The surface covered by this nanobody lay on a DUF7793 domain-containing protein from Flavobacteriaceae. It took in the target's C-terminal helix and tail and several neighboring loops, which together presented nonpolar side chains, exposed backbone and a few charged groups.

Target sequence: MGSFIENEFAEFWISDGILFFVYKPNTIVDFKAAEKIVADRLKLQDEKAFPVFCDTRGIKDVNKEARDYLAKQGSTLAIAVAFLVNFPLNEAIAQFYVKTNKPLVPTKVFTIKDEAMDFLKSFLY

Starting nanobody: EVQLVESGGGLVQAGGSLRLFCAASGFTFSDSGFAWLRQAPGKRREWVAYINPDGNTHYADSVRDRFTISRDNAKNTVSLQMNSLKPEDTAIYFCAAYPPGGGGSRSSGGVNLHWGQGTQVTVSS

Here is the predicted structure of the unmutated complex.
């Protein structure tokens, strides 16, 4: 088994060349939380880049400062990002935010995990 | 030492075409993914196109159907064919390489990121 890190907000691990990043249930993400989340993800990655699977279904709320921070810093050492969200309406909202923040890496939003994984695997070999 | 050298940039009129090349050395080309990114004056660097070792490609929405990334494993080169150029395509274009992180005694997945120096593309109206 590879490395695993857990903090108050999320769990992070690497499996089969993909970094998994899963928010804990009922997590509120303010600026301080966003900073900690990015720092712990990067610590796990140990200067290596990965395709990133981000399960956002545990998020209860994300304020503007956290969204802005994550849009700029959240793709550090990512090759591509797949966001998993709960519902089709949330998918449309999330896709709008992703497009307006102009992500530094290929980034897509999914409601189905297997489709998110297929997307990420296309960046592997 | 990893080296990426971009070429093919220049001045072109709107509607015109350019082909960029990236010559790569210092790593196993055929095992690596590659990307083109660009940075316009005063803007953040953004990804443009990606190609994995198996030849699967991804494009940013802004360049879809106009740009084509390709690779030549025999010549260790990556190219970006840019058609129907617009003034907003004006930027420095960077080649990035994503070789597997198998250096040293430990490799648990992930890739290293390497960047070239960039080549200027200017599209006049």
């Amino acid at each position: 088994m590879g490395s695993f890190i857990e903090n108050e907000f999320a769990e992070f691990w690497i499996s089969d060349g993909i970094l998994f990043f899963v928010y804990k249930p009922n997590t509120i993400v303010d600026f301080k939380a966003a900073e900690k989340i990015v720092a712990d993800r990067l610590k796990l990655q140990d200067e290596k880049a990965f395709p990133v699977f981000c399960d956002t279904r545990g998020i209860k709320d994300v304020n503007k400062e956290a969204r802005d921070y994550l849009a700029k810093q959240g793709s550090t050492l990512a090759i591509a990002v797949a966001f998993l969200v709960n519902f089709p309406l949330n998918e449309a909202i999330a896709q709008f935010y992703v497009k307006t923040n102009k992500p530094l890496v290929p980034t897509k939003v999914f409601t189905i995990k297997d489709e998110a994984m297929d997307f990420l695997k296309s960046f592997l070999y | 030492e990893v080296q990426l050298v971009e070429s093919g940039g220049g001045l072109v009129q709107a509607g015109g075409s350019l082909r960029l090349f990236c010559a790569a050395s210092g790593f196993t080309f055929s095992d690596s993914g590659f990307a083109w990114l660009r940075q316009a004056p005063g803007k953040r660097r953004e990804w443009v196109a990606y190609i994995n070792p198996d030849g699967n490609t991804h494009y940013a929405d802004s360049v879809r159907d106009r740009f084509t990334i390709s690779r030549d494993n025999a010549k260790n080169t990556v190219s970006l064919q840019m058609n129907s150029l617009k003034p907003e395509d004006t930027a420095i274009y960077f080649c990035a390489a994503y070789p597997p992180g198998g250096g040293g005694s430990r490799s648990s997945g992930g890739v290293n990121l390497h960047w070239g120096q960039g080549t200027q593309v200017t599209v006049s109206s």

Residues are numbered sequentially along each chain, not by an antibody scheme. The structures were computed, and whether a change helped or hurt binding was likewise a prediction, never checked by experiment.

At the start, the binder's framework residues R44 and W47 rested on target L104, with W47 also covering V105 and P106 and hydrogen-bonding to the V105 backbone. CDR2 met the target's C-terminal stretch from F119 to Y125, while CDR3 lay against target K48, A49 and I79. Each variant was built on the best design so far, called the working design, and compared with it. All substitutions were in the binder.

V111->Y replaced a CDR3 valine that touched target A49 and I79 and shared a backbone-to-backbone hydrogen bond with A49. The substitution was predicted to improve binding and entered the working design. Tyrosine kept those contacts and also reached target Y125, although binder N52 lost touch with target F123. The larger side chain probably covered more of this nonpolar patch.

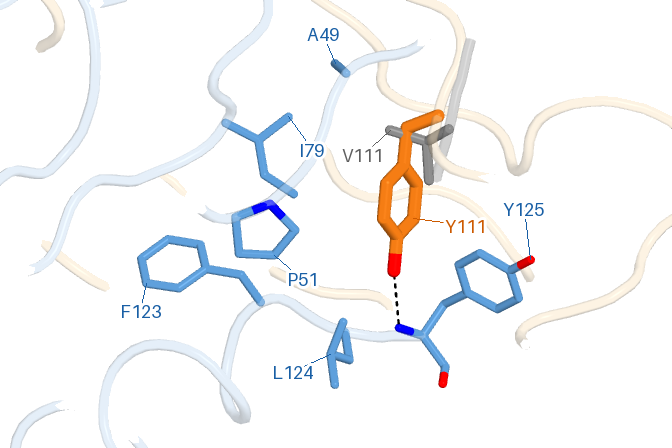
V111->Y beside target A49, I79 and Y125, with the old side chain gray, the new one orange and target residues blue. Each close-up shows one of several predicted models, with close polar atoms joined by dashes; the text goes by what most predictions agree on, which may be fewer bonds.

N52->D + N56->D + H58->F altered CDR2, where N52 hydrogen-bonded to the backbone of target S122, N56 grazed that serine, and H58 hydrogen-bonded to it while lying against target F119 and F123. The variant ranked far lower and was dropped. It could not be placed reliably on the target. Added negative charge or lost hydrogen bonding may have been responsible, but the substitutions could not be judged separately.

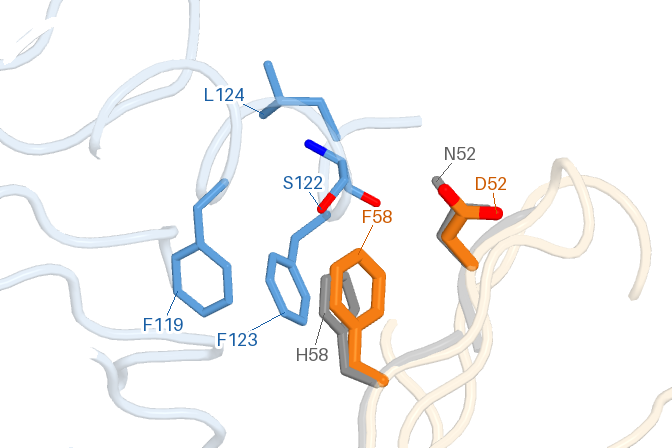
H58->F and N52->D laid onto the earlier pose, with target F119, S122, F123 and L124.

P53->F exchanged the CDR2 proline that rested against target Y125. It scored far below the working design, and no dependable model of the complex emerged. Phenylalanine may have been too bulky there, or the loop may have relied on proline's restricted backbone.

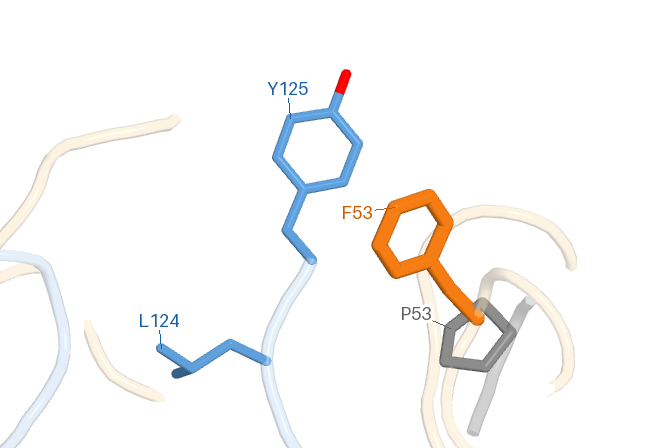
P53->F with target L124 and Y125.

G104->L + S108->K + Y111->F changed CDR3, where G104 had no lasting contact, S108 brushed target I14 and F50, and Y111 lay on target A49, I79 and Y125. The variant came out about level and was not adopted. Binder L104 stayed free of the target, and binder K108 only skimmed G17 and F50. F111 kept the backbone bond and touched target A49, I79 and L124, while binder N52 regained target F123. This suggested that the tyrosine hydroxyl mattered little, though offsetting effects were possible.

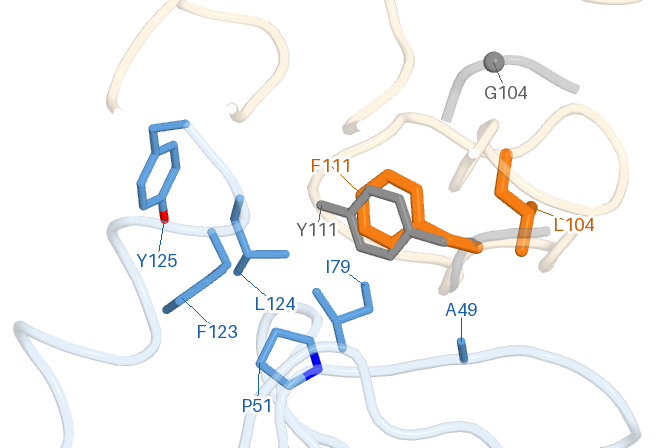
Y111->F and G104->L, with target A49, I79, L124 and Y125.

N52->F + H58->W + Y111->V enlarged the CDR2 residues that hydrogen-bonded to target S122 and shortened the side chain over target A49, I79 and Y125. The combination came out far behind in the prediction, with no trustworthy placement. Valine had been accommodated in the starting design, so crowding and lost hydrogen bonds in CDR2 probably contributed.

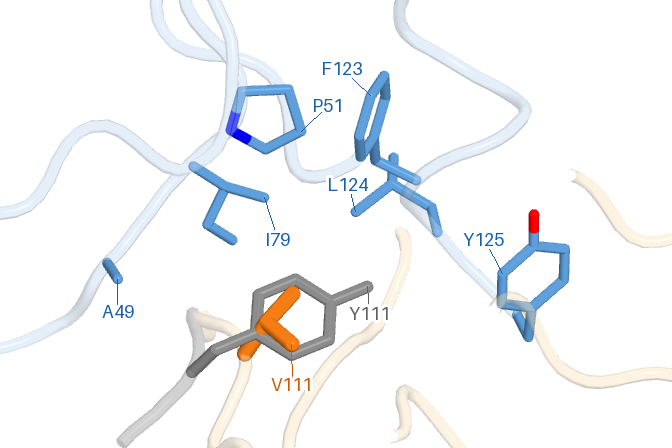
Y111->V with target A49, I79 and Y125.

G102->A added a methyl group to a CDR3 glycine that made no consistent contact. Predicted binding was essentially unchanged, and the glycine was retained. Alanine did not engage the target either, which probably explained the indifference. A backbone hydrogen bond appeared between binder S107 and target G17, without evident benefit.

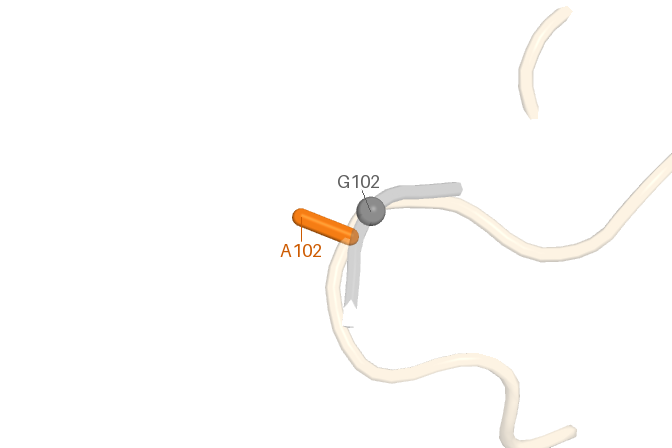
G102->A, with no target residue near enough to be drawn.

N52->A + S108->P + Y111->P involved the asparagine bonded to target S122, the serine near target I14 and F50, and the tyrosine whose backbone paired with target A49. The variant ranked far lower, and its position on the target was left uncertain. Alanine lacks a hydrogen-bonding side chain, while proline lacks a backbone NH and constrains a loop, so any of the substitutions could have done harm.

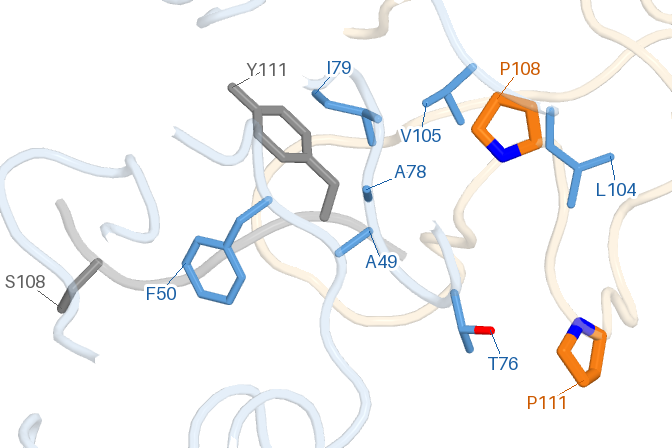
Y111->P and S108->P laid onto the earlier pose, with target A49, F50, I79 and L104.

N56->Y + Y111->L + N112->E replaced an asparagine at the fringe of target S122, the tyrosine on target A49, I79 and Y125, and an asparagine hydrogen-bonded to target K48. This variant scored far above the working design and took its place. Y56 settled against S122, E112 formed a salt bridge with K48, and L111 kept the A49 backbone bond while leaning on I79. Binder N52 gained contact with target F123 and a hydrogen bond to the backbone of Y125, which binder P53 no longer touched. Fuller coverage of the helix and the charge pair were both plausible contributors, but neither was isolated.

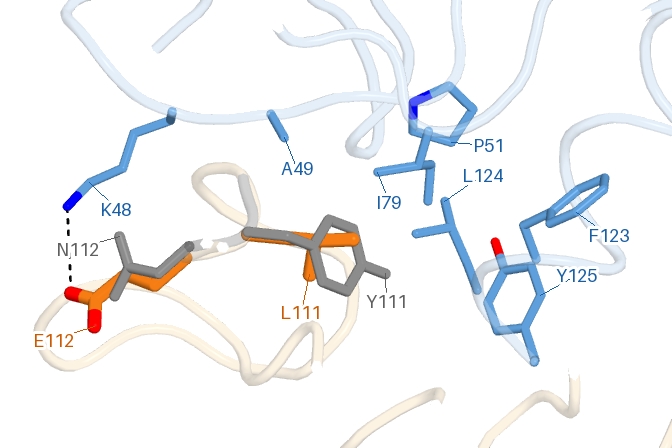
Y111->L and N112->E with target K48, A49, I79 and Y125.

G110->I put a branched side chain on a CDR3 glycine that lightly met target K48, A49 and F50. It was predicted to impair binding severely. The binder shifted, I110 found no stable contact, R44 and W47 left target L104, and Y50 lost its hydrogen bond to target F123. New contacts from binder P53 to target Y125 and from binder Y59 to target K108 did not compensate. The original arrangement probably had no room for isoleucine.

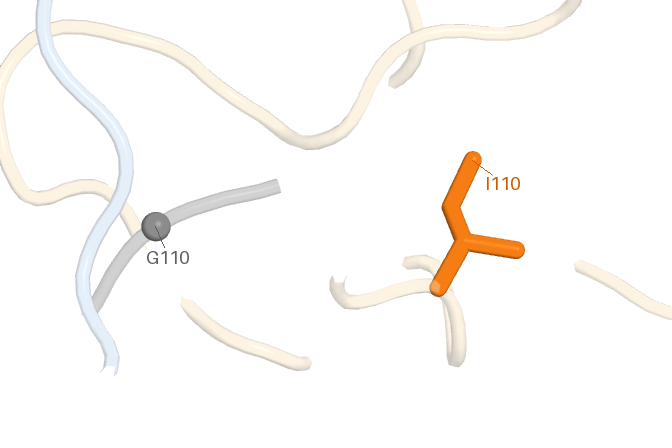
G110->I, with the old binder laid onto the new pose and no target residue near enough to be drawn.

Y50->H changed a CDR2 tyrosine that lay against target F123 and hydrogen-bonded to its backbone. The variant fell far behind in the prediction. Histidine still touched F123, but the hydrogen bond disappeared, the binder moved, and its R44 lost target L104. The shorter side chain apparently could not reach as far as the tyrosine hydroxyl had.

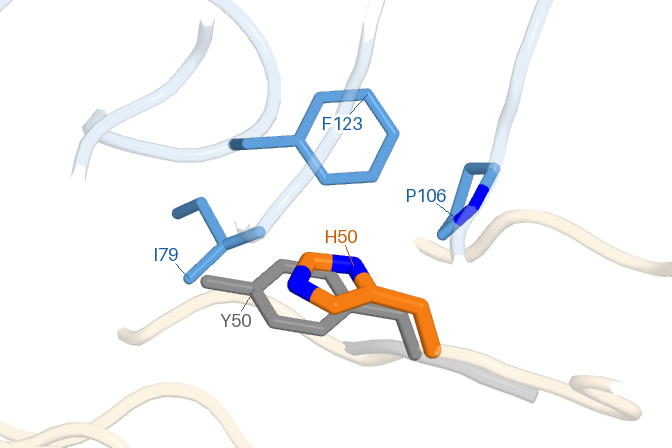
Y50->H with target I79, P106 and F123.

G109->I replaced a CDR3 glycine in glancing contact with target K48 and F50. It ranked far below the working design. Isoleucine touched the same residues just as lightly, but the salt bridge from binder E112 to target K48 was lost, and binder R44 met target K72. These changes did not fully explain so large a drop; the loop may have needed glycine's flexibility.

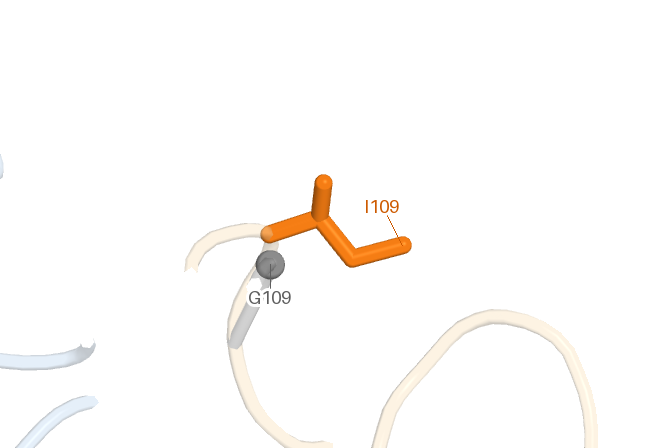
G109->I, with no target residue within drawing range.

S105->R + L111->Y + E112->N changed a CDR3 serine without a regular partner, the leucine on target I79 and the glutamate paired with target K48. The variant came out ahead in the prediction and became the working design. Y111 kept the backbone bond and covered target A49, I79 and L124, while N112 hydrogen-bonded to K48. R105 made no lasting contact, and binder D54 lost one with target Y125. The broader aromatic side chain may have helped, as it had in V111->Y, though an indirect effect of arginine could not be excluded. The salt bridge was evidently dispensable in this combination.

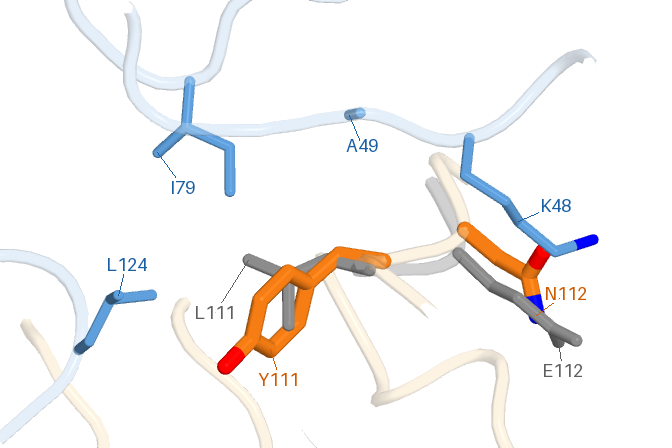
L111->Y and E112->N with target K48, A49, I79 and L124.

Y111->P acted alone on the tyrosine that covered target A49, I79 and L124 and paired with the A49 backbone. It scored far below the working design. Proline still touched A49 and I79, but the backbone bond was gone and the binder shifted. Binder Y56, R106 and N112 parted from target S122, Y125 and K48, respectively, while Y50 gained target P106. Proline's missing NH and rigid ring probably disrupted the backbone pairing.

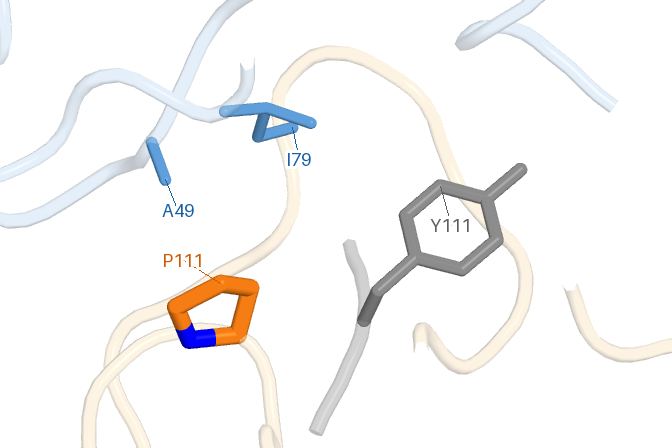
Y111->P with target A49 and I79, the old binder laid onto the new pose.

Y111->D placed a carboxylate where the ring had met target A49, I79 and L124. It was predicted to impair binding greatly. Aspartate made no sustained contact, and binder R106 and N112 lost target Y125 and K48. In the displaced complex, binder E46 formed a salt bridge with target K102, and binder G104 took over the backbone pairing with A49. The likely cause was the cost of burying a charge against nonpolar side chains.

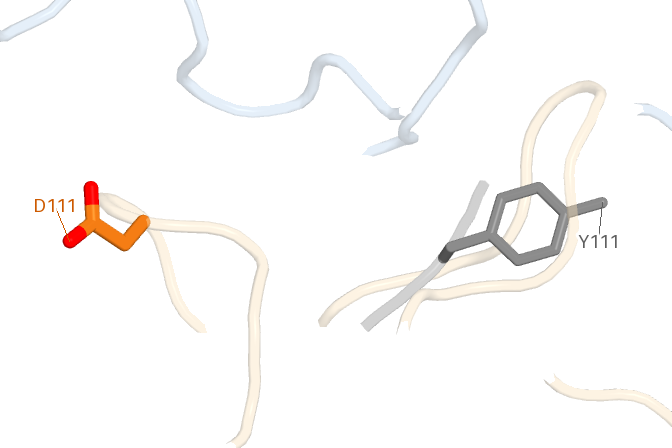
Y111->D, with the old binder laid onto the new pose and no target residue close enough to show.

G110->A added just a methyl group to the glycine skirting target K48, A49 and F50. The variant ranked far lower. The binder moved, leaving alanine in faint contact with target L77 and breaking the backbone bond from Y111 to target A49. Binder W47 traded target L104 for K108, E46 paired with target K102, and H58 leaned on target S122. Since alanine and isoleucine both fared poorly, this position probably required glycine's small size or its unusual backbone angles.

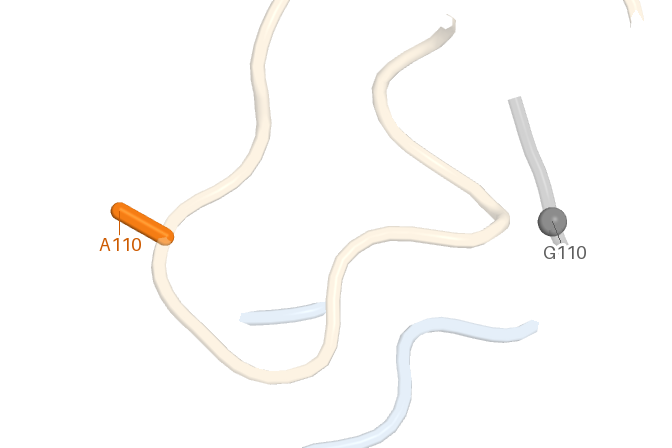
G110->A, with the old binder laid onto the new pose and no target residue near enough to appear.

Y111->T set a small, polar, branched residue in place of the ring on target A49, I79 and L124. It came out far behind in the prediction and gave no reliable binding geometry, so contacts could not explain the result. The similarly shaped valine had been accommodated in the starting design, which suggested that polarity added to the cost of lost surface.

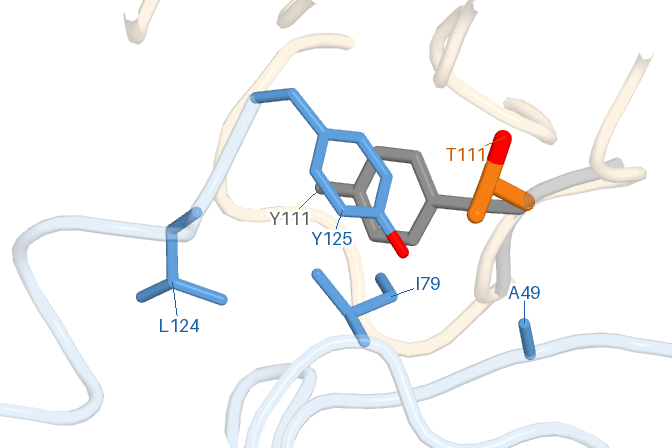
Y111->T with target A49, I79, L124 and Y125.

The best design overall was the one produced by S105->R + L111->Y + E112->N. It differed from the start by N56->Y + S105->R + V111->Y, ranked far higher than the start, and had a confidently predicted interface.

Final nanobody: EVQLVESGGGLVQAGGSLRLFCAASGFTFSDSGFAWLRQAPGKRREWVAYINPDGYTHYADSVRDRFTISRDNAKNTVSLQMNSLKPEDTAIYFCAAYPPGGGGRRSSGGYNLHWGQGTQVTVSS

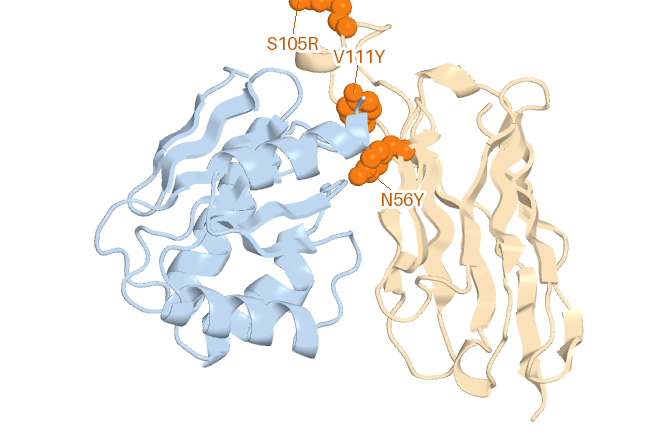
The whole final complex, with the target pale blue, the binder pale orange and side chains that differ from the start as orange spheres.

The predictions favored a binder that laid aromatic side chains on this target's nonpolar patches while hydrogen-bonding to its exposed backbone. In the framework, W47 covered target L104 to P106, with L37 and R45 also on L104 and R44 bonded to the backbone of target N101. In CDR2, the preferred set was tyrosine at 50, long enough to reach the backbone of target F123, with N52 and H58 hydrogen-bonding to target S122 and Y56 resting against it, although only position 50 of these was tested alone. In CDR3, position 111 did best with a large, mostly nonpolar side chain, preferably tyrosine, that joined Y98 on target I79 and left its own backbone free to pair with A49. Either asparagine or glutamate at 112 could partner target K48.

The predictions argued against proline, aspartate or threonine at 111, histidine at 50, phenylalanine at 53, and the combinations that replaced N52. They also favored keeping glycine at binder positions 109 and 110, which made little contact themselves but appeared to let CDR3 fit against the target.